Student: The target is a toxin from Brevundimonas, with this sequence: MKFAFDPGKDASNQEKHGLSLAAVEQGDWTAAFIALDDRWDYGEFRWYAYLPIKGRVHVAVYTERDDVIWMISLRRANPREVRKYDELRTV

The starting minibinder is: RKYKNNIDIIAHPVRNEDGKVIEYIISVNVYYDDDDDEETIKKIEERAEKAIESAIRFLLSLMQ

Structure prediction before any mutation:
Amino acid sequence: MKFAFDPGKDASNQEKHGLSLAAVEQGDWTAAFIALDDRWDYGEFRWYAYLPIKGRVHVAVYTERDDVIWMISLRRANPREVRKYDELRTV
Amino acid sequence: RKYKNNIDIIAHPVRNEDGKVIEYIISVNVYYDDDDDEETIKKIEERAEKAIESAIRFLLSLMQ
């Protein structure tokens, strides 16, 4: 799996959330859930990934462009999102 | 522009005790309003099809 990201978005994500977008490479993607964000026409599909990284669930936003996964943002999951992840795993 | 959340997709791999991916699950729900016209329904279905294809490409990339 190949990940890409815009350096400007990586810098913004580090400033806002204290995480580099590159950290998704350490994520356990085989334990991840992806969900479509169908709230807006972004001009492209946007996906939420509930992604464990070093034992803690994160929320990563990505899009696919030309068969490449482009990371848009990464943050730690809040308690509600952790509960949703746990519920999805048991089904 | 704002959509009505017509398309709800959740997708994930399933792995065995050894951590090997043995299954993919894609759950799709597509919702229409009672008064949606034929053109609107077609656009929703086209968007859903492309989103499903994107989810499948993501899941299959995990096998590599």
């Amino acid at each position: 799996m190949k990940f890409a990201f815009d350096p400007g978005k990586d810098a913004s994500n580090q400033e806002k959330h204290g995480l580099s977008l590159a950290a998704v490479e350490q994520g356990d993607w085989t334990a991840a859930f992806i969900a479509l964000d169908d709230r807006w026409d972004y001009g492209e599909f946007r996906w939420y990934a509930y992604l464990p990284i070093k034992g803690r669930v994160h929320v990563a936003v990505y899009t696919e462009r030309d068969d490449v996964i482009w990371m848009i943002s990464l943050r730690r999951a809040n308690p509600r999102e952790v509960r949703k992840y746990d519920e999805l795993r048991t089904v | 522009r704002k959509y009505k959340n017509n398309i709800d997709i959740i997708a994930h791999p399933v792995r065995n005790e050894d951590g090997k991916v043995i299954e993919y699950i894609i759950s799709v729900n597509v919702y229409y309003d009672d008064d949606d016209d034929e053109e609107t329904i077609k656009k929703i279905e086209e968007r859903a099809e492309k989103a499903i294809e994107s989810a499948i490409r993501f899941l299959l990339s995990l096998m590599q």

All structures and binding outcomes here are computed predictions, not laboratory measurements.

The first variant makes N29S in the binder's second strand and I52V in its helix, where neither original residue has a lasting contact with the target. Is the pair tolerated without loss of affinity?

Tutor: Yes, predicted affinity is about the same, so the starting design remains the parent, the best so far on which variants are built. Neither new residue engages the target, which probably explains the tolerance.

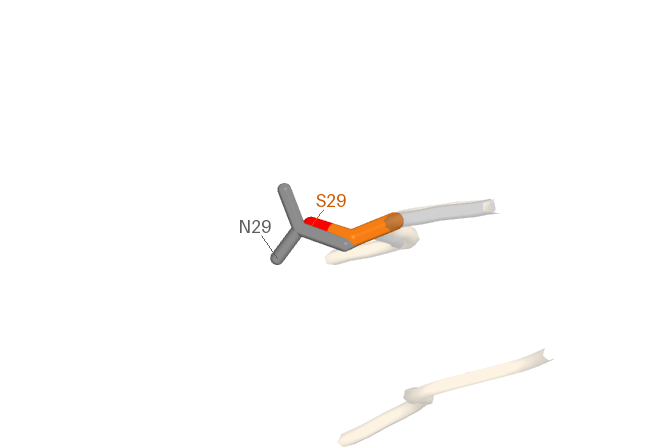
Binder substitution N29S, with no target residue near enough to draw; close-ups show the old side chain in gray, the new one in orange and target residues in blue. Throughout, dashed lines are the polar contacts of just the one model drawn; only those that persist from model to model count as bonds in the text.

Student: In the binder's helix, R47 forms a salt bridge with target D38 and rests on target F45, while A55 touches target W47. What is the effect of R47W with A55V?

Tutor: Negative, in the prediction, so both are dropped. The new tryptophan lies against target W40 and F45, and the valine still touches target W47. The salt bridge is gone, as are binder Y3's hydrogen bonds to target R39 and D41. Those losses may outweigh the aromatic packing, though the valine could also contribute.

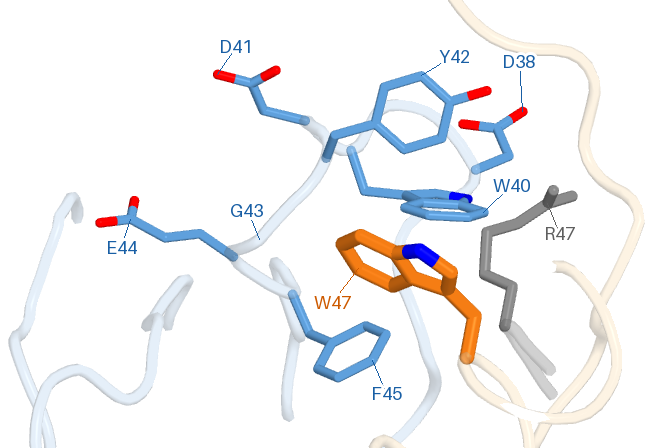
Binder substitution R47W, with target residues including D38, W40, D41 and F45.

Student: Does R47A alone, replacing that same partner of target D38 and F45, compromise binding relative to the parent?

Tutor: Yes, predicted binding is far worse, so R47 stays. Alanine touches target W40 and F45 but cannot pair with D38, and binder Y3 again loses its hydrogen bonds. Both replacements suggest that arginine's charge matters here, perhaps also steadying the target loop that Y3 holds.

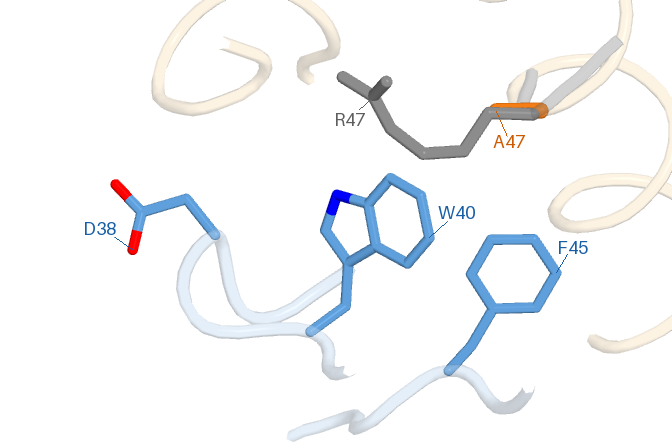
Binder substitution R47A, with target D38, W40 and F45.

Student: Binder I10, in the first strand, touches target L88, and binder K50, in the helix, touches target F45. Would I10L with K50R be worth keeping?

Tutor: Not especially; predicted binding barely changes, and the parent stands. Both contacts persist, and leucine also reaches target F33. Each substitution preserves its side chain's character, hydrophobic or positive, which likely explains the result.

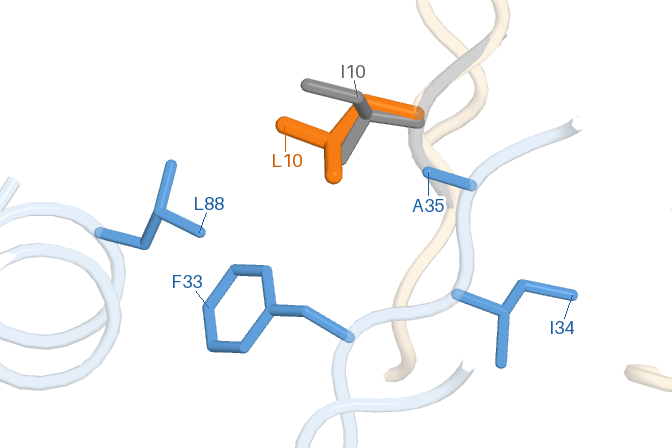
Binder substitution I10L, with target F33, I34, A35 and L88.

Student: Binder N5, in the opening loop, lies against target R39, and binder L62, near the helix's end, against target M1 and W29. Are N5D and L62K tolerated together?

Tutor: No, predicted affinity falls, and neither is kept. Both new residues retain those neighbors, but binder P13 loses contact with target T30, and binder R15 its salt bridge to target D28. A charged lysine may suit the hydrophobic patch poorly, although its effect cannot be separated from the aspartate's.

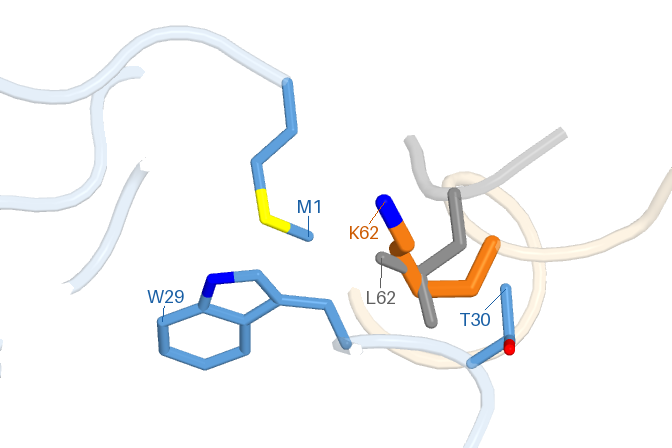
Binder substitution L62K, with target M1, W29 and T30.

Student: R57, in the binder's helix, forms a salt bridge with target E64. What is the effect of R57Y combined with L62W, which replaces the leucine beside target M1 and W29?

Tutor: Negative for modelled binding, so the parent stays. Tyrosine touches target E64 and D67 and hydrogen-bonds to the D67 backbone, but gives up the salt bridge. Tryptophan adds target F3 to the leucine's neighbors, while binder F58 loses target M1. The missing charge pair, crowding by tryptophan, or both could be responsible.

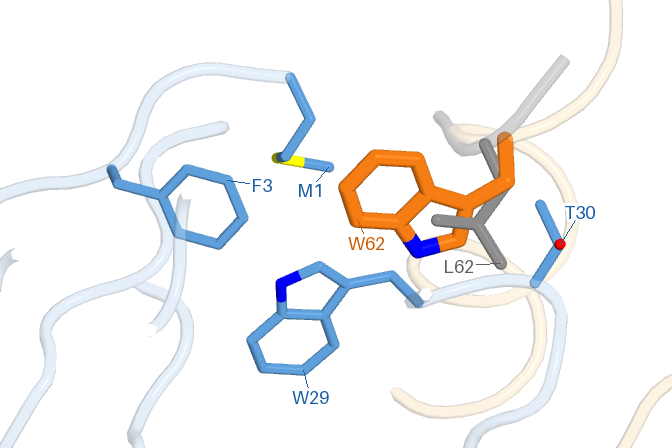
Binder substitution L62W, with target M1, F3, W29 and T30.

Student: Binder A11, in the first strand, rests against target I34, and their backbones are hydrogen-bonded. Does A11G compromise binding?

Tutor: No, it is a predicted improvement, and this variant becomes the parent. Glycine keeps the backbone hydrogen bond and loses the side-chain contact, while L59 in the binder's helix now reaches target I34. Removing the methyl group may let the strand and helix settle better around that isoleucine, despite glycine's usual cost to strand stability.

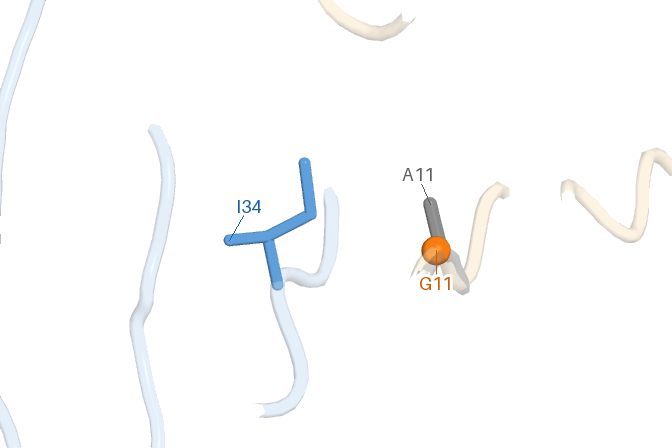
Binder substitution A11G, with target I34.

Student: On this parent, would I10L alone, at the strand position touching target L88, be worth adopting?

Tutor: Not especially; computed binding hardly moves, so I10 stays. Leucine again touches both F33 and L88 on the target. The added contact apparently offers little over what isoleucine already provides.

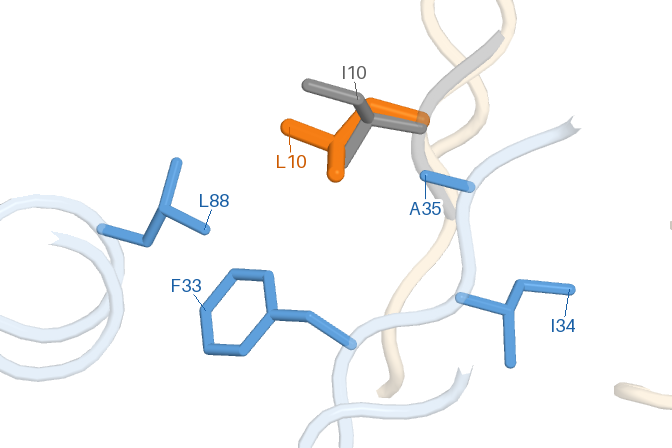
Binder substitution I10L, with target F33, I34, A35 and L88.

Student: Further along that strand, binder P13 touches target T30. Binder R15 forms a salt bridge with target D28, hydrogen-bonds to T30 and lies against T30 and A31. Is P13I with R15K tolerated without loss of affinity?

Tutor: Yes, and predicted affinity even improves, so both join A11G in the parent. Both new residues touch target T30, and lysine keeps the hydrogen bond. The contacts with target D28 and A31 disappear, as does binder V21's with T30, so the contacts do not explain the gain. Isoleucine generally suits a strand better than proline, whose ring constrains the backbone, but neither substitution is tested alone.

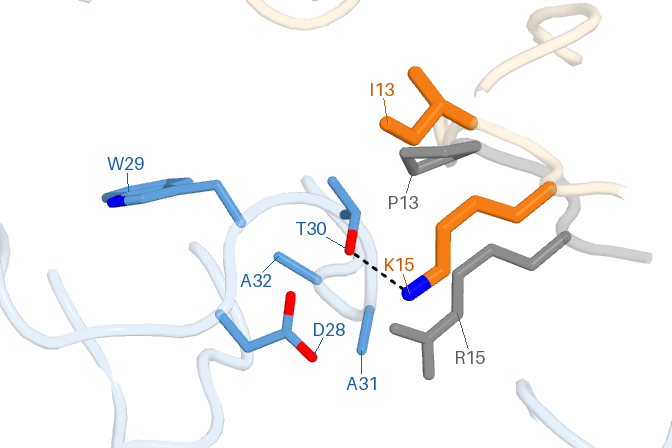
Binder substitutions P13I and R15K, with target D28, W29, T30, A31 and A32.

Student: Binder D34 sits in a loop and has no regular partner on the target. What does D34E do to binding?

Tutor: Neutral, by prediction, and it is not carried forward. Glutamate also stays clear of the target, so the same charge on a longer side chain probably changes little.

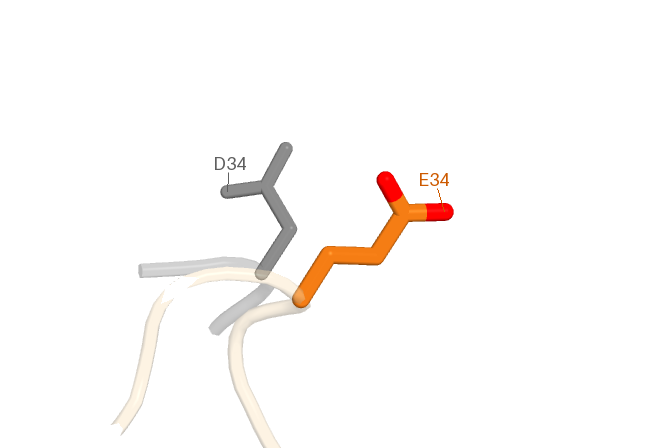
Binder substitution D34E, with no target residue near enough to draw.

Student: Does K50R by itself, where the binder's helix meets target F45, compromise binding?

Tutor: No, it roughly matches the parent in predicted binding, and K50 stays. Arginine also rests on target F45, suggesting that either long side chain can cover the ring.

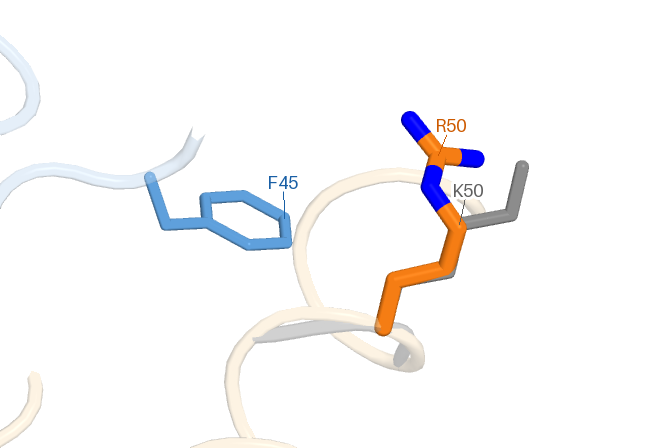
Binder substitution K50R, with target F45.

Student: Binder R1 touches target D41, with a hydrogen bond between their backbones, while T40 in the binder's helix has no lasting target contact. Would R1K with T40E be worth keeping?

Tutor: Not especially; expected binding barely changes, so the parent stands. Lysine keeps the hydrogen bond but loses the packing, glutamate finds no target partner, and binder Y3 gains packing against target R39. A backbone bond plausibly depends little on which positive side chain is attached.

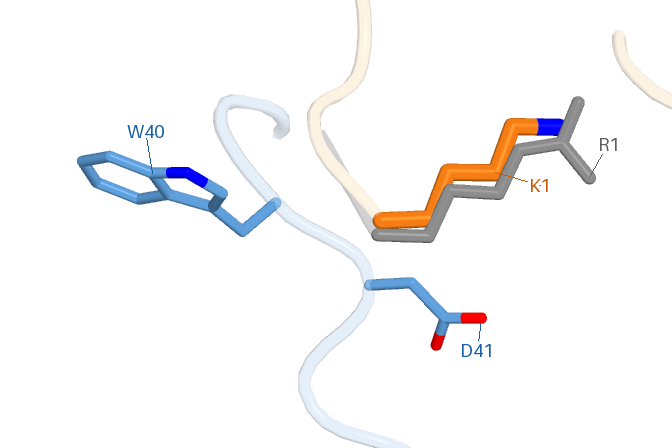
Binder substitution R1K, with target W40 and D41.

Student: Binder D33 is another loop residue that does not consistently meet the target. Is D33E tolerated?

Tutor: Yes, with predicted affinity essentially unchanged, and the parent is retained. Glutamate preserves the charge and likewise stays off the interface, presumably leaving it undisturbed.

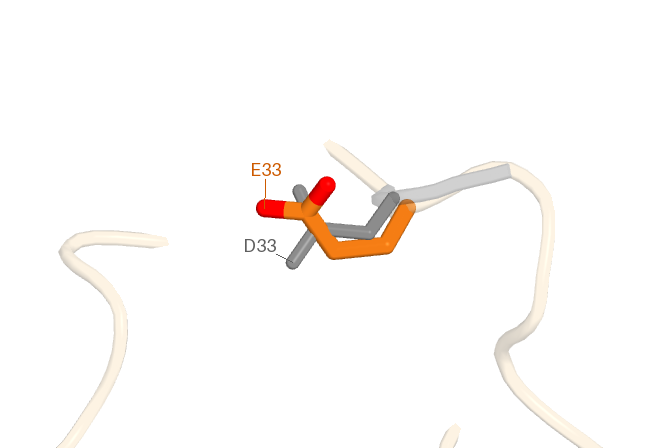
Binder substitution D33E, with no target residue near enough to draw.

Student: Binder I10 and K50 still touch target L88 and F45, respectively. What is the effect of I10L with K50R on the current parent?

Tutor: Neutral again in the prediction, so neither is adopted. Leucine touches target F33 and L88, and arginine touches F45. The intervening strand substitutions seem not to alter what these positions accept.

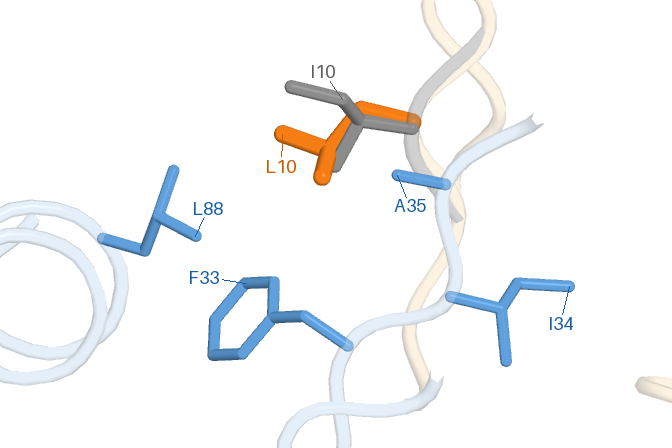
Binder substitution I10L, with target F33, I34, A35 and L88.

Student: Binder loop residue D37 has no persistent contact with the target. Does D37T compromise binding?

Tutor: No, modelled binding is level with the parent, which stays. Threonine does not engage the target either, so this negative charge appears dispensable.

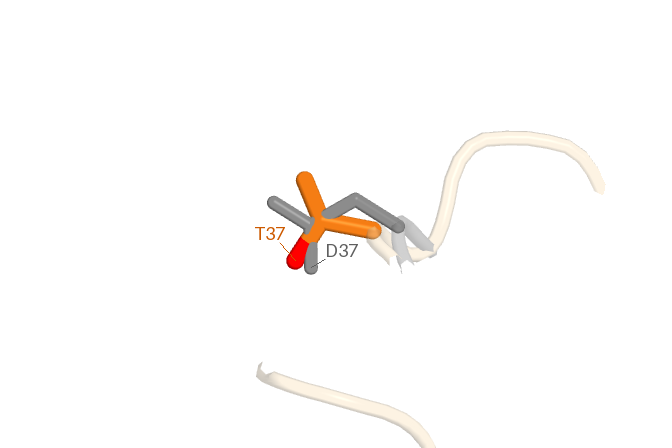
Binder substitution D37T, with no target residue near enough to draw.

Student: A51, in the binder's helix, sits against target L36 and F45. Would A51T be worth keeping?

Tutor: No, predicted binding declines. Threonine keeps those neighbors and adds target W47, but further along the helix, binder R57, F58 and L62 lose packing against target E64, Y62 and M1, respectively. The larger, branched side chain may nudge the helix out of place, and its hydroxyl may suit these hydrophobic surroundings poorly.

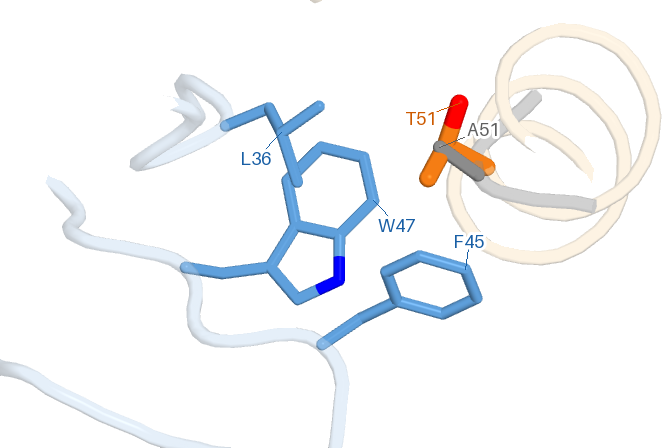
Binder substitution A51T, with target L36, F45 and W47.

Student: Which design comes out best overall?

Tutor: The one carrying A11G, P13I and R15K. It is predicted to bind better than the start, and its interface is modelled with confidence. Its sequence is: RKYKNNIDIIGHIVKNEDGKVIEYIISVNVYYDDDDDEETIKKIEERAEKAIESAIRFLLSLMQ

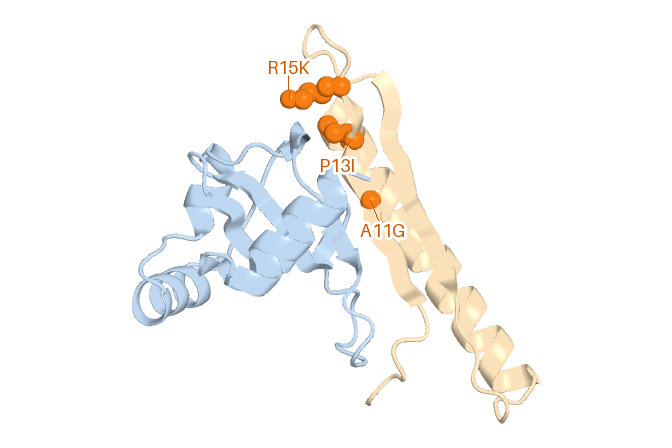
The whole final complex, with the target in pale blue, the binder in pale orange and the side chains that differ from the start as orange spheres.

Student: What does this target want from a binder?

Tutor: The predictions favor a strand whose backbone pairs with target L36 and I34 through binder positions 9 and 11. Glycine is preferred to alanine at 11, and either isoleucine or leucine serves at 10. Beside target T30, binder I13 and K15 are favored as a pair, and a salt bridge to target D28 appears unnecessary.

On the binder's helix, they favor arginine at 47 to pair with target D38, a small alanine at 51, and lysine or arginine at 50 against target F45. Keeping binder R57 opposite target E64 and L62 against target M1 and W29 also looks preferable, though that evidence comes from paired substitutions.

Other modelled contacts are untested by substitution. Binder Y3 holds the target's D38 to D41 loop, I7 and I9 cover target L36, and binder F58 fits among target M1, W29, I34, Y62 and I69.

Above all, the predictions argue against removing binder R47. They also disfavor threonine at 51 and, less certainly, charge or extra bulk at 62. Substitutions away from the interface offer little, and an added contact alone is no sign of better predicted binding.